Mutating a nanobody against a bacterial polyhydroxyalkanoic acid system protein

A helix-borne phenylalanine stood out as the only aromatic residue in a site rich in leucine, alanine and proline. It belonged to the target, a bacterial polyhydroxyalkanoic acid system protein, and the binder was a nanobody (VHH). However plausible they look, the structures and binding effects described here were all computed, not measured.

Target sequence: MATINKTFQTTASAMEMRHYIDTKILPQPALKPLLEKVTWSENTLYINSKLGDGHIILRDNEVEILIELTLFGSMAKKTLESAIDKEFKQLKS

Starting nanobody: QVQLVETGGGLVQPGGSLRLSCTASGFTFSDSIMTWYRQAPGKQRELVAVINPDSSKINYTDSVRGRFTISRDNTKNMVYLQMNSLKPEDTAVYYCNVFLNSSWGQGTQVTVSS

A model of the two together, with the target as the first chain:
């Protein structure tokens, strides 16, 4: 099974990143029918979805994303990686 | 702007067939991963089928595997969903979309009832 493993540096704090994820990323209509379970534990977001299962770890100035892709997610790995890059590239400023 | 128009829905009896069509514009269709979703009354929209740009990779949710067939025509910017052996639990509004697009068309209603 394919895996996405990405790390981003950011000027944002973990708290700012959590707020962004909760208000700007998770509510997106494209994601709602794909997400099955989303759970925060401290600064780690655990995700179960039709595309894959994994987590996002937030630290001050750093975001780590690890997703193990399903067959659906593997079909779209490059597209999903590009979308992740776009979302977290915006946060550097 | 992505535009999606779904057609082909209707009322059918259990065991019947329908073919849904999706006309897509506003993006480079031949490079896109296209999807079908459905939303039954009182439920969240769910993924039904996915097809990659050259039709070499296709996948279905388990409840429709063997009964539904997704296909595409890149010369016409169209995606299709052939639905055979329809069951009452297939009743839903069906939507096509390009993968990760947040804008939805109006969908097309499929009702399977005796």
């Amino acid at each position: 099974m394919a895996t996405i493993n990405k790390t981003f540096q950011t000027t944002a704090s973990a708290m700012e990143m959590r707020h962004y994820i909760d208000t700007k990323i998770l509510p997106q209509p494209a994601l709602k029918p794909l997400l099955e379970k989303v759970t925060w534990s401290e600064n780690t977001l655990y995700i179960n979805s039709k595309l894959g299962d994994g987590h996002i770890i937030l630290r001050d100035n750093e975001v780590e994303i690890l997703i193990e892709l399903t067959l659906f997610g593997s079909m779209a790995k490059k597209t999903l990686e590009s979308a992740i890059d776009k979302e977290f590239k915006q946060l550097k400023s | 702007q992505v535009q999606l128009v779904e057609t082909g829905g209707g009322l059918v009896q259990p065991g019947g067939s329908l073919r849904l069509s999706c006309t897509a514009s506003g993006f480079t269709f031949s490079d896109s991963i296209m999807t079908w979703y459905r939303q039954a009354p009182g439920k969240q929209r769910e993924l039904v089928a996915v097809i990659n740009p050259d039709s070499s990779k296709i996948n279905y949710t388990d409840s429709v595997r063997g009964r539904f067939t997704i296909s595409r025509d890149n010369t016409k910017n169209m995606v299709y969903l052939q639905m055979n052996s329809l069951k009452p639990e297939d009743t839903a509004v069906y939507y096509c979309n390009v993968f990760l697009n947040s804008s939805w068309g109006q969908g097309t209603q499929v009702t399977v009832s005796s």

Numbering is sequential along each chain and follows no antibody scheme. In the starting model that phenylalanine, target Phe72, lay against binder Leu47, Val50 and Asn59, while CDR3 reached target Pro29, Ala30, Leu51 and the helical stretch from Ala76 to Leu80. Each round applied its mutations to the best design so far, so every mutated residue was the binder's.

1. Ile58Pro in CDR2 came with Leu100Asn in CDR3. Ile58 had grazed target Met75, and Leu100 had rested against target Leu80. Predicted binding was reduced, and the starting design stayed. The variant could not be placed reliably, but proline may have strained the backbone, and a polar amide may have been a poor partner for a leucine.

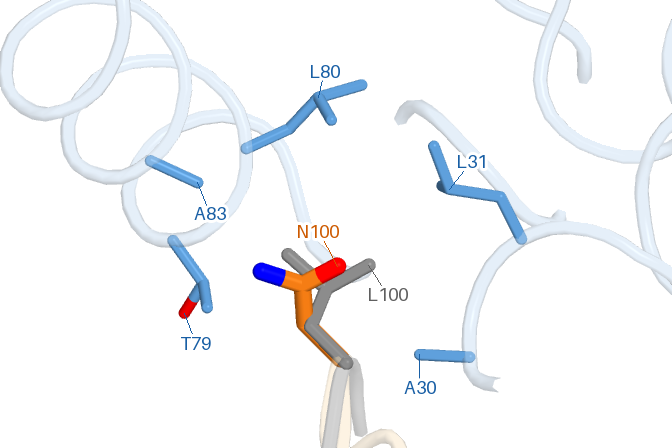
Leu100Asn laid onto the earlier design's pose, with the old side chain gray, the new one orange and target residues, including Thr79, Leu80 and Ala83, blue. Throughout, dashed lines are the polar contacts of just the one model drawn; a bond that most other predictions lack is treated as absent in the text.

2. Phe99Leu and Leu100Ser shrank adjacent CDR3 residues. Phe99 had packed against target Leu51, Ala76 and Thr79, beside the contact between Leu100 and target Leu80. The pair greatly reduced predicted binding. No dependable pose emerged; the loop may have lost too much nonpolar surface, though neither mutation could be blamed individually.

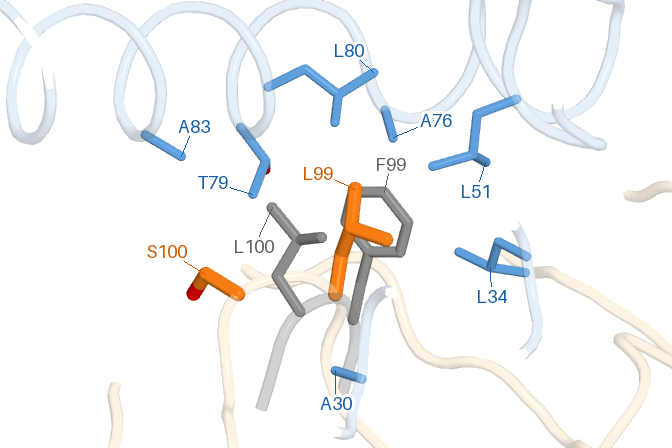
Phe99Leu and Leu100Ser with target Leu51, Ala76, Thr79 and Leu80.

3. Leu100Met and Asn101Ser replaced the leucine on target Leu80 and an asparagine that had only brushed target Ala30. Predicted binding was sharply reduced, and the new contacts were uncertain. Methionine is still hydrophobic, so either leucine's shape mattered or Asn101 helped organize the loop.

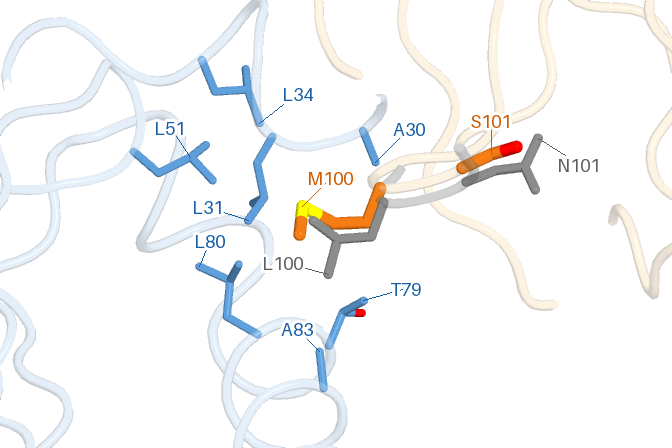
Leu100Met and Asn101Ser near target Ala30, Leu31 and Leu80.

4. Val50Trp in CDR2 and Leu100Phe introduced aromatic rings. Val50 had sat against target Phe72 and Met75, and Leu100 against target Leu80. The result was a large reduction in predicted binding. With no trustworthy pose to inspect, crowding by one or both rings was only a reasonable guess.

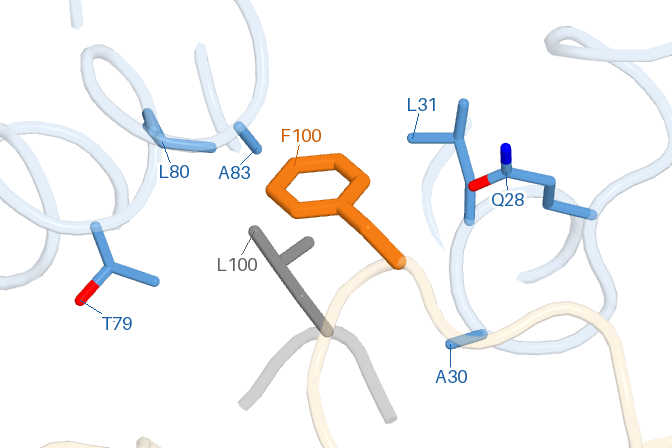
Leu100Phe among target Ala30, Leu31, Leu80 and Ala83.

5. Ile51Asp in CDR2 was paired with Phe99Asp. Binder Ile51 had hardly reached target Met75, whereas Phe99 had covered target Leu51, Ala76 and Thr79. Predicted binding was strongly reduced. The model gave no clear placement, but burying a carboxylate is costly, whether against a nonpolar patch or within the nanobody's own fold, and either could have applied.

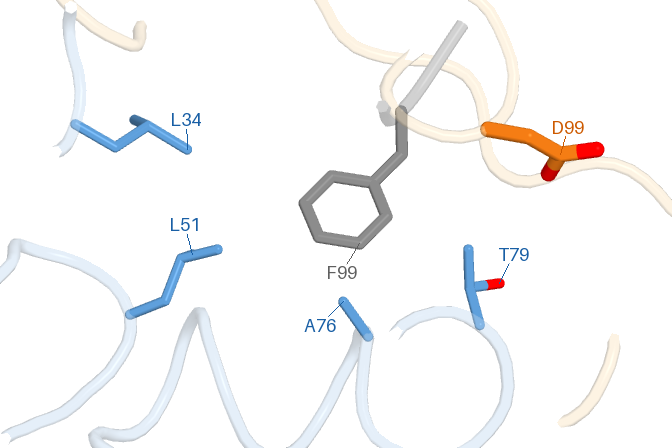
Phe99Asp beside target Leu34, Leu51, Ala76 and Thr79.

6. Leu100Phe and Asn101Trp enlarged the CDR3 residues that had leaned on target Leu80 and skimmed target Ala30, respectively. This reduced predicted binding by a wide margin and left the pose unresolved. Adjacent bulky rings may have needed more room than the site offered.

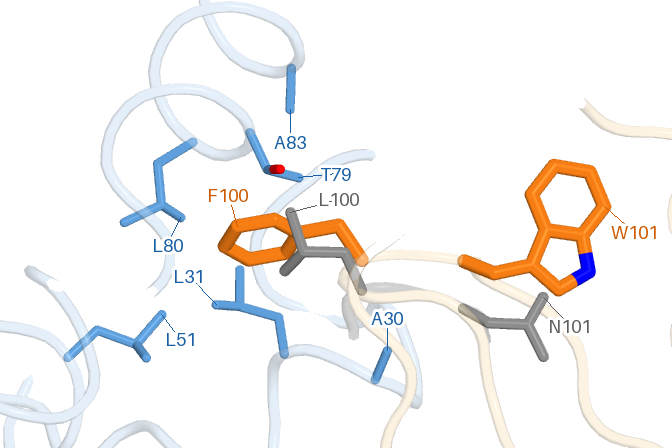
Leu100Phe and Asn101Trp with target Ala30, Leu31, Thr79 and Leu80.

7. Ile51Leu moved a branch on a residue in faint contact with target Met75, and Phe99Tyr added a hydroxyl to the ring lying on target Leu51, Ala76 and Thr79. Predicted binding was greatly reduced. No reliable contacts were available to explain it; the hydroxyl may have lacked a partner, or the leucine may have disturbed CDR2.

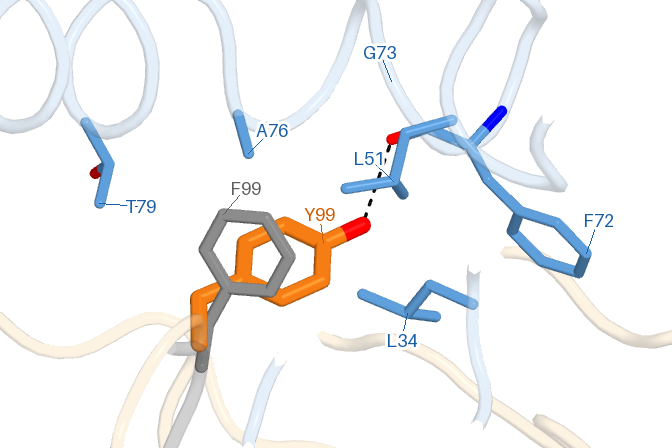
Phe99Tyr near target Leu51, Phe72, Ala76 and Thr79.

8. Phe99Pro and Ser102Asn both fell in CDR3. Phe99 had met target Leu51, Ala76 and Thr79, while Ser102 had nestled against target Pro29 and hydrogen-bonded to the backbone of target Ala30. Predicted binding was reduced, with no convincing placement. Proline could have bent the loop, and the longer asparagine could have missed the hydrogen bond.

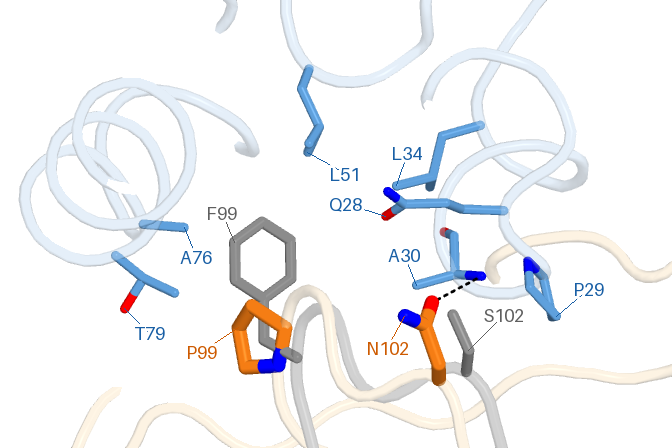
Phe99Pro and Ser102Asn with target Pro29, Ala30, Leu51 and Ala76.

9. Val50Gln put an amide where valine had touched target Phe72 and Met75, and Ser102Ile removed the hydroxyl from the residue bonded to target Ala30. Together they reduced predicted binding severely. The pose was uncertain, but each plausibly mismatched its surroundings: a polar group facing a greasy patch, and a branched hydrocarbon facing polar backbone.

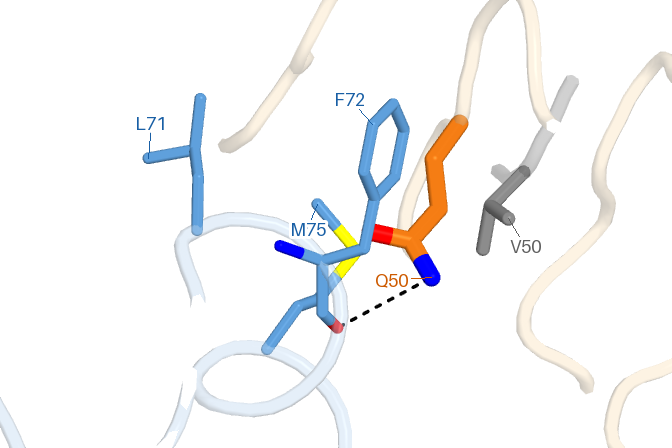
Val50Gln beside target Leu71, Phe72 and Met75.

10. Leu100Phe and Ser102Met added bulk where leucine had contacted target Leu80 and serine had engaged target Pro29 and Ala30. Predicted binding was again much reduced, and the starting nanobody remained the best design so far. Nothing firm could be said about new contacts, though CDR3 may have been too crowded to sit close to the target.

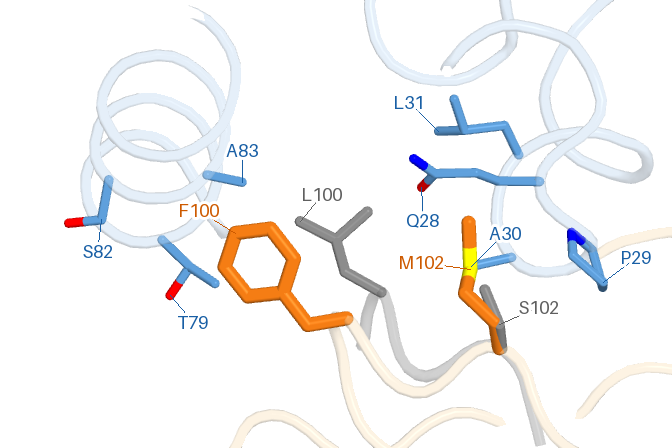
Leu100Phe and Ser102Met laid onto the earlier design's pose, near target Pro29, Ala30, Thr79 and Ala83.

11. Val50Met and Asn52Asp both changed CDR2. Val50 had lain against target Phe72 and Met75, and Asn52 had just reached that same methionine. Predicted binding was greatly improved, and both mutations were carried forward. Met50 kept valine's two partners, and Asp52 still only grazed target Met75. A longer, flexible, nonpolar side chain may have filled this patch better, without tryptophan's bulk or glutamine's polarity, but its contribution could not be separated from that of Asp52.

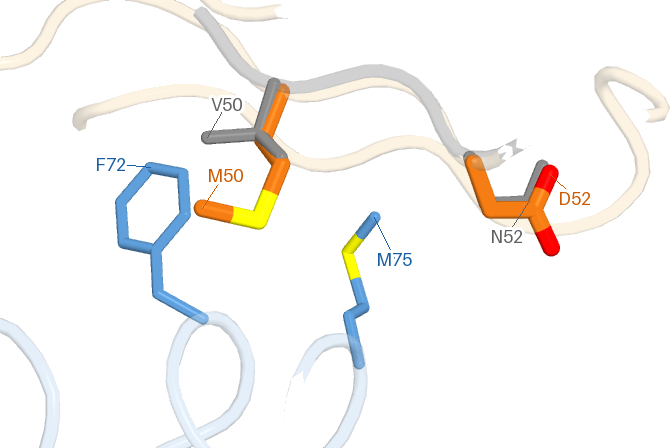
Val50Met and Asn52Asp with target Phe72 and Met75.

12. Leu100Tyr and Asn101Asp were made on this new design, in which Leu100 had lightly touched target Ala30, Leu31, Leu34, Thr79, Leu80 and Ala83, and Asn101 had brushed target Ala30. Predicted binding was reduced, so neither was kept. Tyr100 packed against target Ala30, Leu31 and Ala83, while Asp101 stayed marginal. Elsewhere, binder Leu47 packed against target Lys50, binder Thr61 hydrogen-bonded to that lysine, and binder Phe99 gained target Leu34. However, Ser102 lost its hydrogen bond to target Ala30, which suggested that the extra contacts came at the cost of how CDR3 was seated.

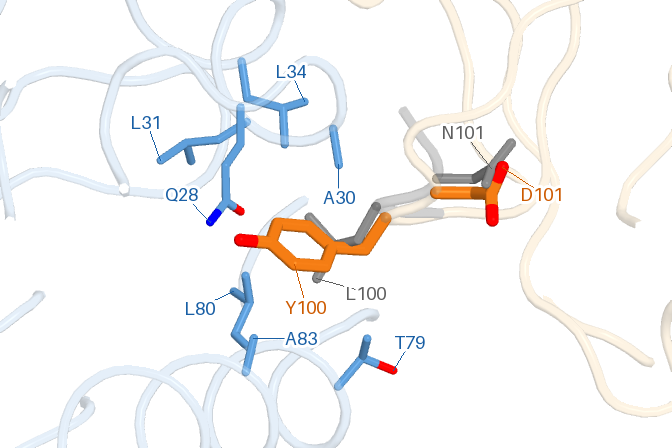
Leu100Tyr and Asn101Asp near target Ala30, Leu31, Leu80 and Ala83.

13. Ile33Val shortened a CDR1 residue that had rested on target Ala76, and Asp52Glu lengthened one at the edge of target Met75. The combination reduced predicted binding and was dropped. Val33 lost the alanine and merely skimmed target Met75, while Glu52 packed against that methionine and binder Leu100 gained target Thr79. Those gains apparently did not make up for the missing isoleucine contact, although glutamate may have carried its own cost.

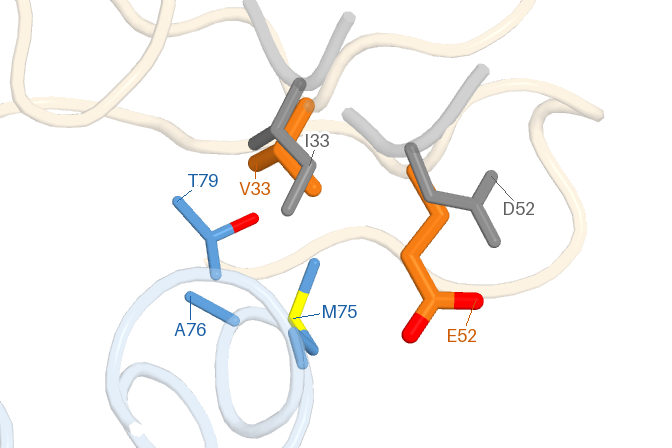
Ile33Val and Asp52Glu with target Met75, Ala76 and Thr79.

14. Asn101Asp and Ser102Arg placed opposite charges side by side. Asn101 had grazed target Ala30, and Ser102 had bonded to its backbone while touching target Pro29. Predicted binding was heavily reduced. Asp101 remained peripheral, and Arg102 still lay against the proline, but the hydrogen bond was gone. That loss was a likely contributor, though Asp101 had also been present when the bond disappeared in round 12.

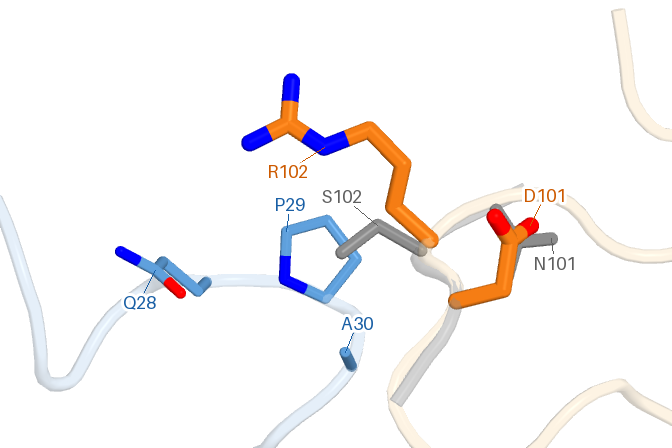
Ser102Arg and Asn101Asp beside target Gln28, Pro29 and Ala30.

15. Ile58Ala and Phe99Leu trimmed two side chains. Ile58 had scarcely touched target Met75, while Phe99 in this design had pressed against target Leu51, Ala76, Thr79 and Leu80. Predicted binding was improved, making this the best design so far. Leu99 made only light contact with target Ala76 and Thr79, but binder Thr61 now packed against target Phe72, and Leu100 settled back onto target Leu80. The smaller residues may have let their neighbors sit closer, with the credit belonging to the pair. Phe99Leu had fared differently in round 2, which pointed to Leu100Ser or the earlier CDR2 sequence as the difficulty there.

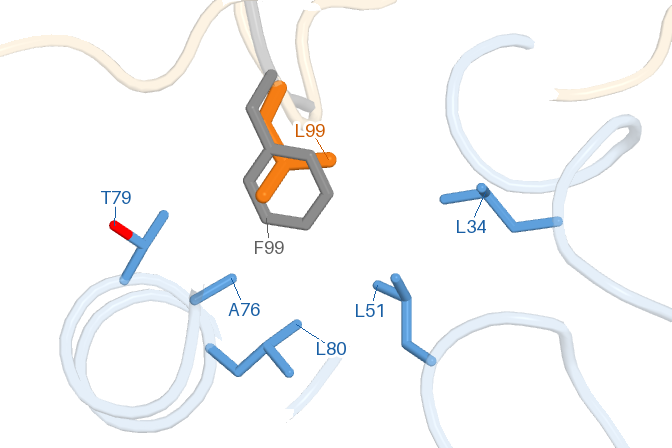
Phe99Leu among target Leu51, Ala76, Thr79 and Leu80.

16. Leu100Ile reshaped the residue on target Leu80, and Ser102Ala took the hydroxyl from the residue engaging target Pro29 and Ala30. A large reduction in predicted binding followed. Ile100 only brushed target Ala30, Leu80 and Ala83, and Ala102 kept faint contact with serine's partners but no hydrogen bond. Binder Leu99 packed more closely against target Ala76 and Thr79, which seemingly could not offset the loosening of both mutated positions.

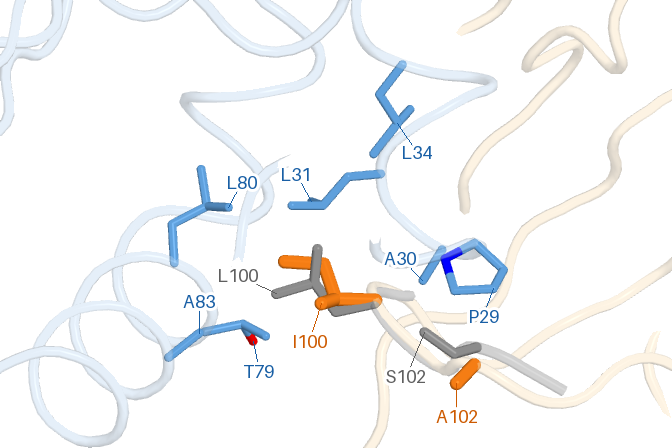
Leu100Ile and Ser102Ala with target Pro29, Ala30, Leu80 and Ala83.

17. Ile51Val and Leu99Ala shortened residues in light contact with the target, the first at Met75 and the second at Ala76 and Thr79. Predicted binding was reduced, and the pair was discarded. Val51 still grazed target Met75, and Ala99 just reached target Thr79. Binder Gln44 gained packing with target Pro33, and Leu100 with target Thr79, but binder Thr61 lost its packing against target Phe72. Alanine may have been too small to hold the earlier arrangement, or valine may have shifted CDR2.

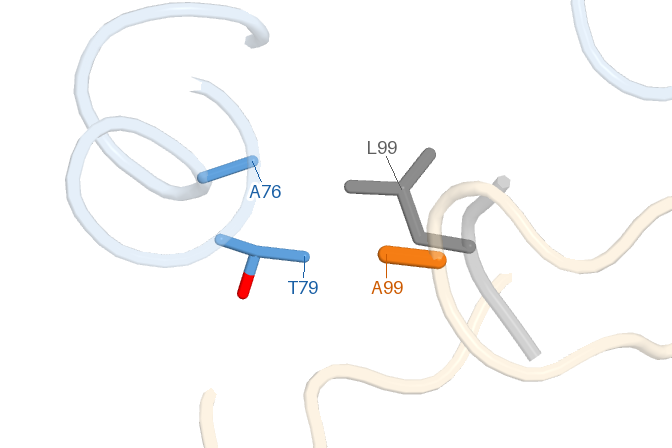
Leu99Ala beside target Ala76 and Thr79.

The best design overall came from round 15 and carried Val50Met, Asn52Asp, Ile58Ala and Phe99Leu. Its predicted binding was greatly improved over the start, and its interface was modelled with confidence.

Final nanobody: QVQLVETGGGLVQPGGSLRLSCTASGFTFSDSIMTWYRQAPGKQRELVAMIDPDSSKANYTDSVRGRFTISRDNTKNMVYLQMNSLKPEDTAVYYCNVLLNSSWGQGTQVTVSS

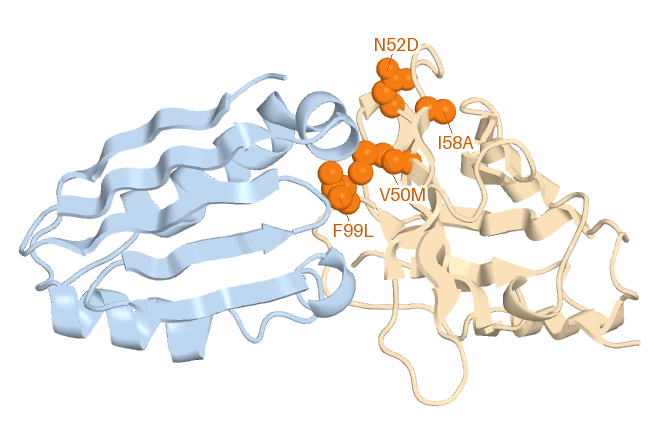
The whole final complex, with the target pale blue, the binder pale orange and the side chains that differ from the start as orange spheres.

The predictions favored a mostly nonpolar binding face built from moderately sized side chains. Binder Leu47, Met50, Asn59 and Thr61 surrounded target Phe72, with Met50 also covering target Met75 and binder Ile33 resting on target Ala76. The framework carried much of the rest: Tyr37, Arg45 and Trp104 packed against target Pro33, Tyr37 and Leu47 met target Leu34, and Gln44 hydrogen-bonded to the backbone of target Lys32. Those framework positions were never varied.

In CDR3 the predictions favored leucine at 100 against target Leu80, and serine at 102, small enough to sit beside target Pro29 while bonding to the Ala30 backbone. Position 99 accommodated phenylalanine or leucine, the latter favored together with Ala58, just as Met50 was favored together with Asp52.

They argued against tryptophan or glutamine at 50, against aspartate, tyrosine, proline or alanine at 99, and against every replacement tried for binder Ile33, Ile51, Leu100, Asn101 and Ser102. Because mutations always came in pairs, each of these preferences was an inference. Extra contacts alone were a poor guide, and every variant seen to lose the hydrogen bond to target Ala30 had reduced predicted binding.